# Minibinder variants against a glycosyl transferase family 28 protein

The target is the glycosyl transferase family 28 C-terminal domain-containing protein from Coriobacteriia.

Target sequence: MVFVTVGTHEQPFDRLVKAIDGLVADGTLDEEVFVQTGYCTYEPEHCGWARFVPAPEMRSRMEEADVVVTHGGPSSFIEALAAGKAPVVVPRYERFGEHVNDHQVAFVRLVAERKGGIVPVYDVADMAAAIEGARRLSRSGAGFRSHNAEFCRELRERIEGL

Starting binder sequence: GYTAQEMALIILDQAKKTAINLGQDSPPTLKSIRVFGEYIRGSTESAEEIAEDLMGFLFYEFGVDDPDVLELIRDKILNN

Computed backbone of the complex, before any changes:
């Protein structure tokens, strides 16, 4: 089972949805796929989909999925990491009309280069390989964990009075 | 008050000070803070997206995973 989320940003992310739907159509993905499509104008022909899902459903779908595919929004792929998944992360590009700038691309590159724990996809031609890589990482328990109690406590004290 | 962008940069500066105080301020970490700060300064995103970007950066760079701290960050950015 593969869960895909494009987030809730108002510019369409049809490039991601079309890539996933195409892999199901040609048999490369031979499993159940569900896509949260947001404001996309393309409707999948070969996947289950909904435009928006409630937060509890988002969490449960990420927990139950074998592979999670997200857009490059930090909170989305962090939620997948918290569910114990190594997500495939597809950043939105300005040049494709997917976002107002390339900040998702820059952030995903930083994360991938520094700490890992995600499988970045900059060109959707790499999607099938990325999904299989993420499946292995997620099943092996190699998912990202990040916890720093001392930092949290001190940061909290510093910002409470802002 | 502060704009969402200004508040995010203030919180990022507090995270930098925290890192220095705890000895978690390696040269690559300080570079990441500077690069992310430049990213935020150039941002035209909504307050919601700015908050999400900052929370994600702090999670990955410093292990800020405490839900109460993340909620506080979000509240400062959105409600200031």
């Amino acid at each position: 089972m593969v869960f895909v989320t494009v987030g809730t940003h108002e510019q369409p992310f049809d490039r991601l949805v079309k890539a996933i739907d195409g892999l199901v159509a040609d048999g490369t993905l031979d499993e159940e796929v569900f896509v949260q499509t947001g404001y996309c104008t393309y409707e999948p022909e070969h996947c289950g989909w909904a435009r928006f899902v409630p937060a509890p459903e988002m969490r449960s779908r990420m927990e139950e999925a074998d592979v999670v595919v997200t857009h490059g929004g930090p909170s989305s792929f962090i939620e997948a990491l918290a569910a114990g998944k190594a997500p495939v992360v597809v950043p939105r590009y300005e040049r494709f009309g997917e976002h107002v700038n390339d900040h998702q691309v820059a952030f995903v590159r930083l994360v991938a280069e520094r700490k890992g724990g995600i499988v970045p996809v900059y060109d959707v031609a790499d999607m099938a390989a990325a999904i299989e890589g993420a499946r292995r990482l997620s099943r092996s328990g190699a998912g990202f964990r990040s916890h720093n109690a001392e930092f949290c406590r001190e940061l909290r004290e510093r910002i409470e009075g802002l | 008050g502060y704009t969402a962008q200004e508040m995010a940069l203030i919180i990022l500066d507090q995270a930098k000070k925290t890192a220095i105080n705890l000895g978690q301020d390696s040269p690559p970490t300080l570079k990441s803070i500077r690069v992310f700060g430049e990213y935020i300064r150039g941002s035209t995103e909504s307050a919601e997206e700015i908050a999400e970007d900052l929370m994600g950066f702090l999670f990955y760079e410093f292990g800020v995973d405490d839900p109460d701290v993340l909620e506080l960050i979000r509240d400062k950015i959105l409600n200031n």

All structures and outcomes described here come from computation, not from experiment.

## 1. P28Q

With P28Q, predicted binding stays about level with that of the starting design, the first baseline. Pro28, in binder helix 2, only grazes target Arg114, whereas glutamine rests against it. Elsewhere, binder Glu49 gains a hydrogen bond to target Ser75, while binder Phe59 and Gly63 lose contacts with target Ser146. These changes may offset one another, and the edit is not kept.

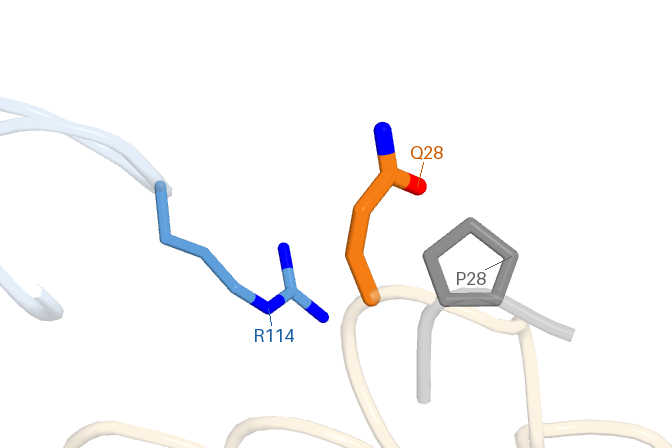
P28Q is shown beside target Arg114, with the old side chain in gray, the new one in orange and the target in blue. Only one of the repeated predictions is pictured each time, with dashes for its possible hydrogen bonds; the description keeps to bonds found in a majority of the models.

## 2. G56A

Set against the baseline, the G56A variant is predicted to bind far better. Gly56, in binder helix 3, has only marginal contact with target Pro74, Ile78 and Phe107, while alanine packs against target Ser75 and Ile78. The methyl group probably fills a small gap, and alanine also favors a helix more than glycine does. Binder Glu61 gains a salt bridge to target Lys115, although contacts with target Ser146 are lost. G56A enters the baseline.

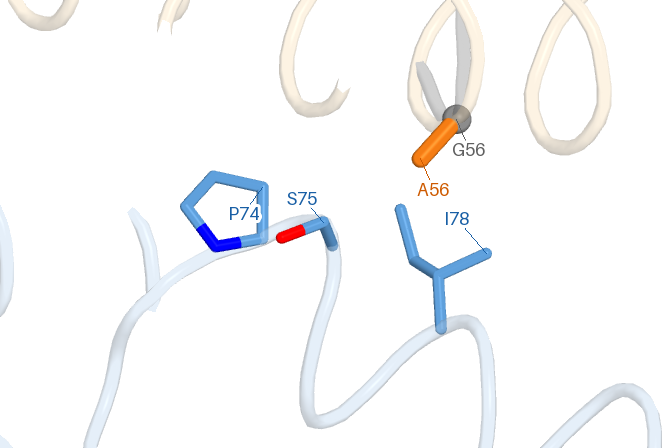
G56A is shown with target Pro74, Ser75 and Ile78, with the old binder laid onto the new pose.

## 3. L58M

Evaluation of L58M indicates that it neither helps nor hurts modelled binding. Leu58, in binder helix 3, scarcely reaches target Leu155, and methionine makes no consistent target contact, so this side chain appears to add little to the interface. Binder Phe59 recovers its contacts with target Ser146, without evident benefit. The baseline retains leucine.

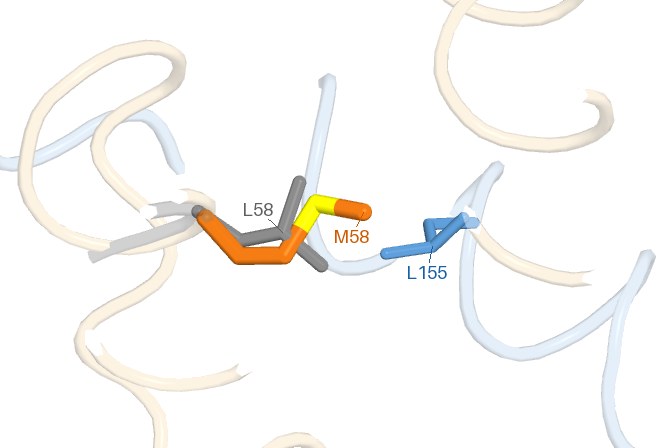
L58M is shown with target Leu155.

## 4. A15I

In mutant A15I, predicted binding is greatly diminished. Ala15, in binder helix 1, sits against target Phe151. Isoleucine reaches target Leu155 as well, but the binder shifts its pose. New contacts form along binder helix 3, while binder Met7 leaves target Leu162 and binder Pro28 and Thr29 lose contacts with target Arg114. The branched side chain is probably too bulky for the original fit, and the edit is dropped.

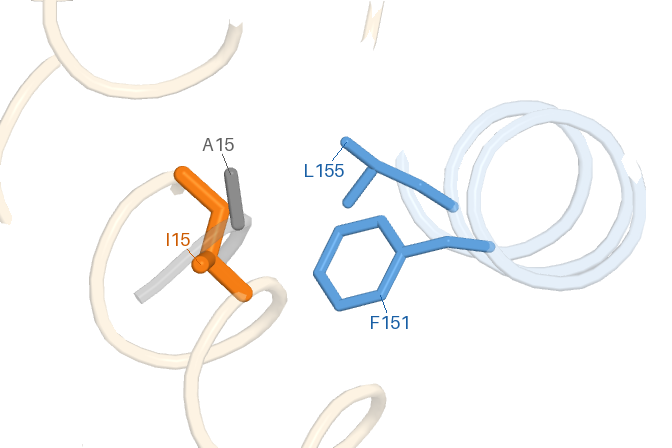
A15I is shown with target Phe151 and Leu155.

## 5. E49R, D53N and D68N

The variant combining E49R, D53N and D68N is compared with the baseline, and its computed binding is far inferior. In binder helix 3, Glu49 only brushes target Thr8, whereas Arg49 hydrogen-bonds to target Ser75. Binder Asn53 keeps the aspartate's contacts with target Pro74 and the Ser75 backbone but loses the bond to the serine side chain. Position 68, in helix 4, remains at the fringe of target Arg156, and binder Glu45 loses hold of target His9.

The altered bonding around target Ser75 or the removal of negative charge could be responsible, but no edit is isolated. None is kept.

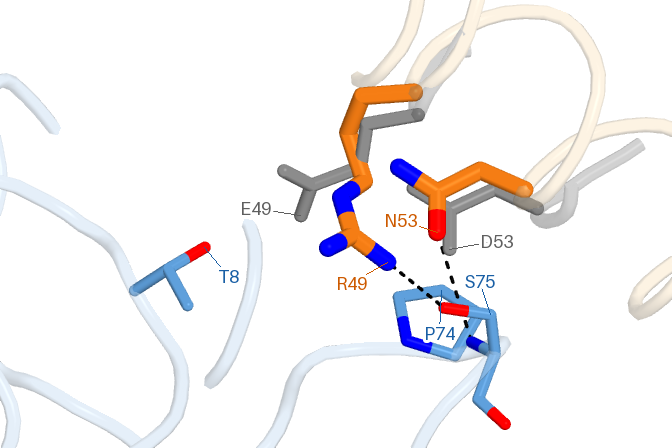
D53N and E49R are shown with target Thr8, Pro74 and Ser75.

## 6. I11M, K31R and E61L

Evaluated together, I11M, K31R and E61L severely hurt predicted binding. Binder position 11, in helix 1, exchanges target Ile159 for Leu162, and position 31, in helix 2, loses its packing against target Leu110. In helix 3, leucine cannot form the salt bridges that Glu61 makes to target Arg114 and Lys115. Binder Thr29, Val35 and Phe36 also lose contacts, which suggests a looser helix 2. The cost cannot be assigned to one edit, and the baseline stands.

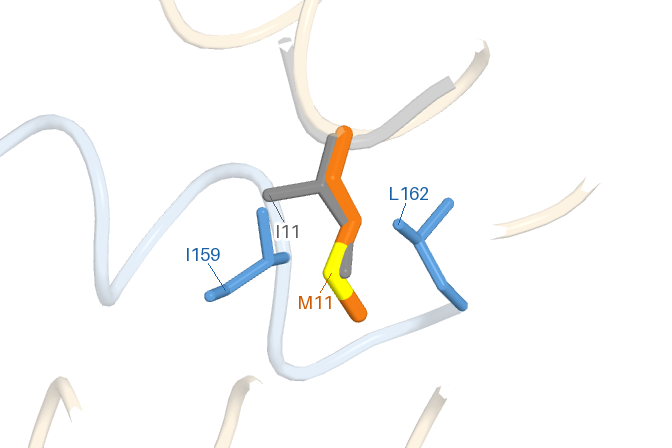
I11M is shown with target Ile159 and Leu162.

## 7. S32E, F62N and V64M

In the mutant carrying S32E, F62N and V64M, modelled binding falls sharply. Binder position 32, in helix 2, trades a hydrogen bond to target Arg114 for packing against target Leu110. Asn62 in binder helix 3 and Met64 in the following loop keep their predecessors' contacts with target Asn148, Phe151 and Cys152. However, binder Ala15 and Val69 lose their packing against target Phe151 and Cys152, respectively. A polar amide may cover this hydrophobic patch less well than a phenyl ring, although the edits are not separated. All three are discarded.

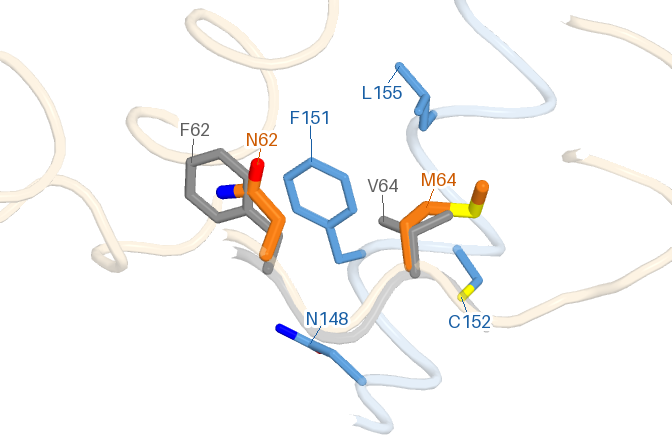
V64M and F62N are shown with target Asn148, Phe151, Cys152 and Leu155.

## 8. Y60W

The Y60W variant is set against the baseline, and its predicted binding is superior. Tyr60, in binder helix 3, lies among target Ile78, Leu81, Val111, Lys115 and Phe144. Tryptophan keeps all of these except Leu81, along with the backbone hydrogen bond to target Lys115, while binder Glu61 loses its salt bridge to that lysine. The contacts alone do not explain the gain, though the larger indole may fill this mostly hydrophobic pocket more completely. Y60W joins G56A in the baseline.

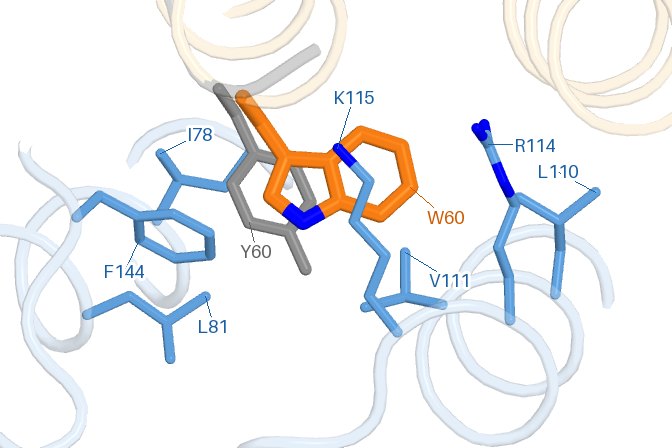
Y60W is shown with target Ile78, Leu81, Leu110, Val111, Arg114, Lys115 and Phe144.

## 9. S32M

Binding is computed for S32M, which brings no clear gain or loss. Ser32, in binder helix 2, hydrogen-bonds to target Arg114, whereas methionine lies against target Phe107, Leu110 and Lys115. Target Arg114 also loses its salt bridge with binder Glu61 and ends up near the like charge of binder Lys31. Added nonpolar contact plausibly balances the poorer setting of the arginine. Serine is retained.

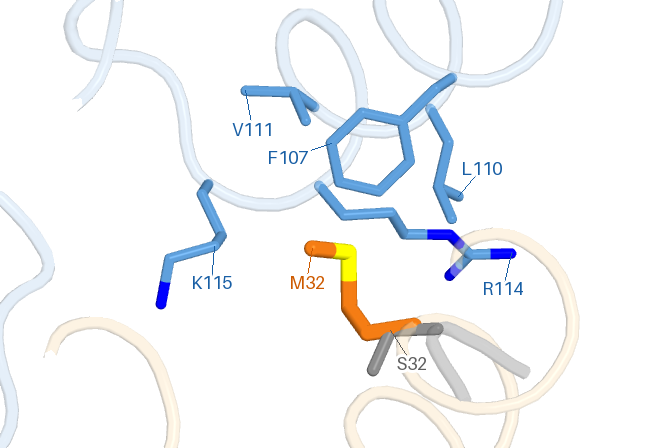
S32M is shown with target Phe107, Leu110, Val111, Arg114 and Lys115.

## 10. Y39S

Mutant Y39S shows much weaker predicted binding. Tyr39, in binder helix 2, packs against target Pro74, His103 and Gln104, but serine finds no lasting partner. The pose moves, with new contacts forming at target His99 and Asn101 as helix 2 loses others at target Leu110 and Arg114. The aromatic ring therefore seems to help seat the whole helix, and the baseline keeps it.

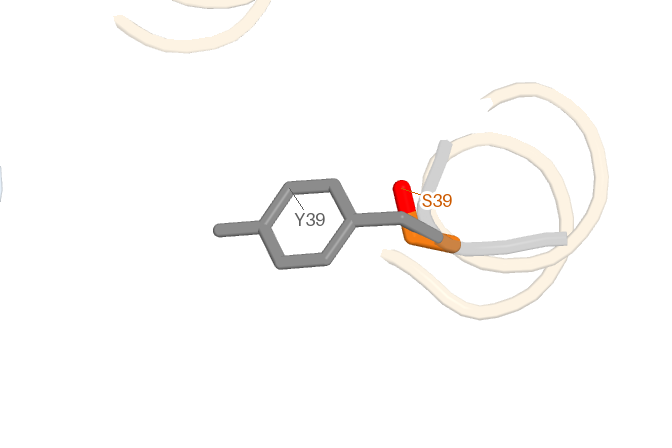
Y39S is shown with the old binder laid onto the new pose and no target residue close enough to be drawn.

## 11. A15H

Compared with the baseline, the A15H variant is expected to bind far more weakly. Histidine still touches target Phe151, but the pose changes, and Ile11 and Gln14 of binder helix 1 come away from target Ile159. Isoleucine and histidine differ in chemistry yet both displace the binder, which points to size as the likely limit at position 15. Alanine stays.

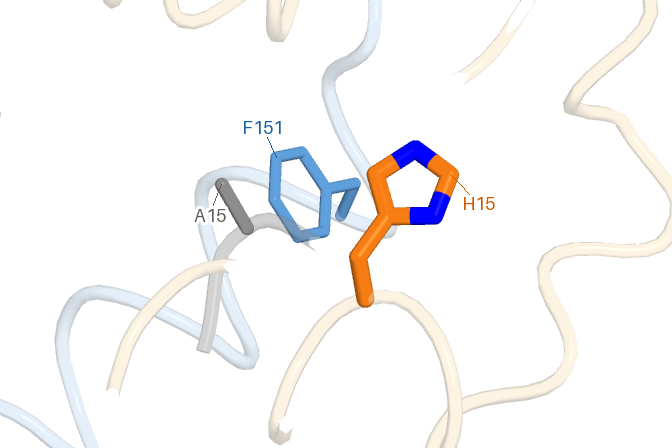
A15H is shown with target Phe151, with the old binder laid onto the new pose.

## 12. T18V

On evaluation, T18V leaves predicted binding essentially unchanged. Thr18, in binder helix 1, contacts target Phe151 and Glu154 and hydrogen-bonds to target Arg158. Valine, similar in shape but lacking the hydroxyl, gives up that bond and adds packing against target Leu155. Binder Gln14 now bonds to the arginine, which may compensate. The edit is not carried forward.

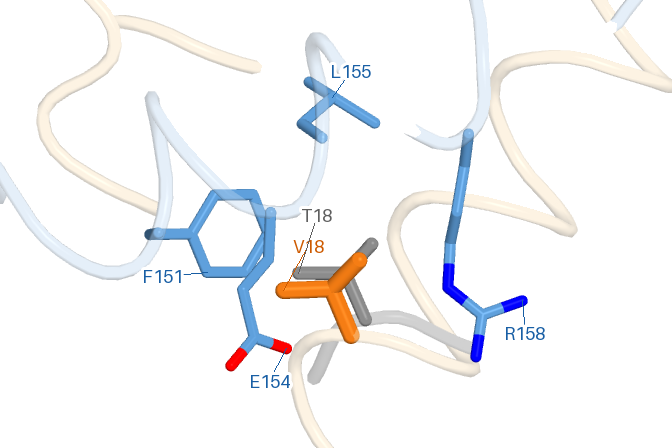
T18V is shown with target Phe151, Glu154, Leu155 and Arg158.

## 13. Q14E, P28D and E52K

In the mutant with Q14E, P28D and E52K, modelled binding is enhanced. Glu14, in binder helix 1, keeps the glutamine's packing against target Arg158 and Ile159 and adds a salt bridge to the arginine. Asp28, in helix 2, rests against target Arg114 as proline does. Lys52, in helix 3, packs against target Ser75, which glutamate hardly reaches. Binder Phe59 also gains contacts with target Ile78 and Ser146.

The new charge pair is a plausible contributor, but no variant tests it alone. All three edits enter the baseline.

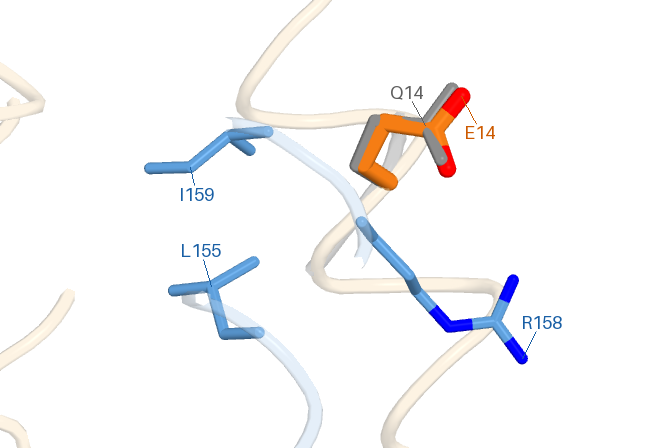
Q14E is shown with target Leu155, Arg158 and Ile159.

## 14. K31L, W60F and I73V

Against the baseline, the variant with K31L, W60F and I73V is inferior in predicted binding. Leu31, in binder helix 2, maintains the contact with target Leu110. Binder Phe60 stays in its pocket and touches target Leu81, but loses Leu110 and the backbone hydrogen bond to target Lys115. In binder helix 4, the shorter Val73 nearly loses touch with target Ile159. Smaller side chains at positions 60 and 73 may loosen the fit, although their separate effects are unknown. None of the edits is adopted.

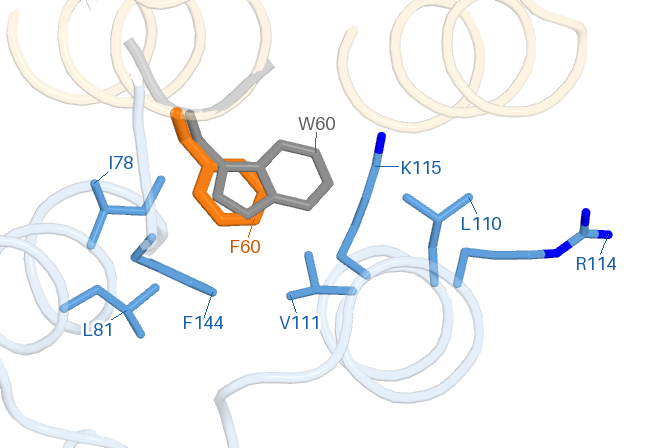
W60F is shown with target Ile78, Leu81, Leu110, Val111, Arg114, Lys115 and Phe144.

## 15. A19L

Evaluation of A19L shows a large loss in computed binding. Ala19, in binder helix 1, only skims target Phe151, and leucine packs against it. However, binder Thr29 and Ser32 lose their hydrogen bonds to target Arg114, and binder Phe59 separates from target Ile78. As at position 15, extra bulk beside target Phe151 appears to disturb other parts of the interface. The baseline keeps alanine.

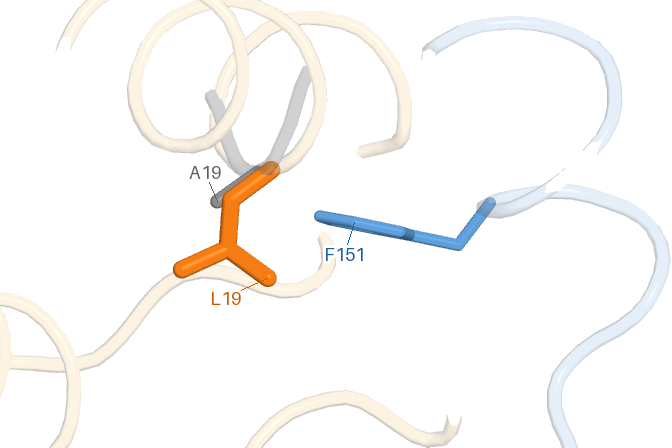
A19L is shown with target Phe151.

## The best design and what the target favors

The best design carries Q14E, P28D, E52K, G56A and Y60W. It is predicted to bind far better than the starting design, and its interface is modelled with confidence.

Final binder sequence: GYTAQEMALIILDEAKKTAINLGQDSPDTLKSIRVFGEYIRGSTESAEEIAKDLMAFLFWEFGVDDPDVLELIRDKILNN

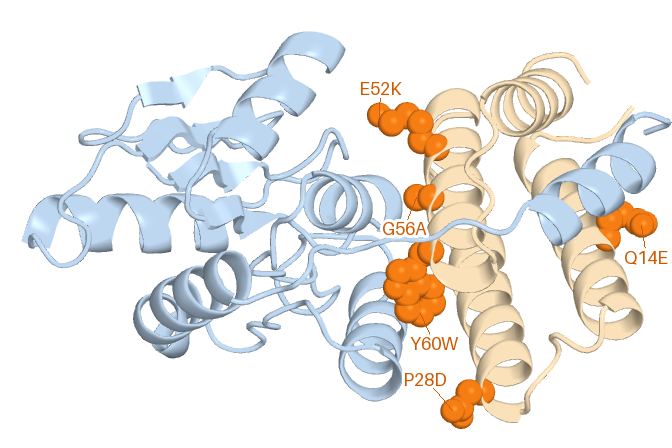
The final complex is shown with the target in pale blue, the binder in pale orange and the side chains that differ from the start as orange spheres.

The predictions favor hydrophobic side chains sized to their sites. The clearest support is for alanine at binder position 56, against target Ser75 and Ile78; tryptophan at 60, among target Ile78, Val111 and Phe144; and tyrosine at 39, against target Pro74 and His103. The favored design covers target Phe151 with binder Phe62 and Val64 while keeping positions 15 and 19 small, and it meets target Ile159 with binder Ile11 and Ile73.

Among polar contacts, the predictions favor acidic binder residues: Glu14 facing target Arg158, Glu61 facing target Arg114 and Asp53 bonding to target Ser75. These preferences, like those at positions 11, 62, 64 and 73, rest on combined edits and are less certain. Binder positions 18, 28, 32 and 58 each tolerate the single edit tried there.

The predictions argue most directly against adding bulk at binder position 15 or 19, replacing the ring at 39 with a small polar group, or leaving glycine at 56. They do not favor an extra local contact when it comes at the expense of the fit elsewhere.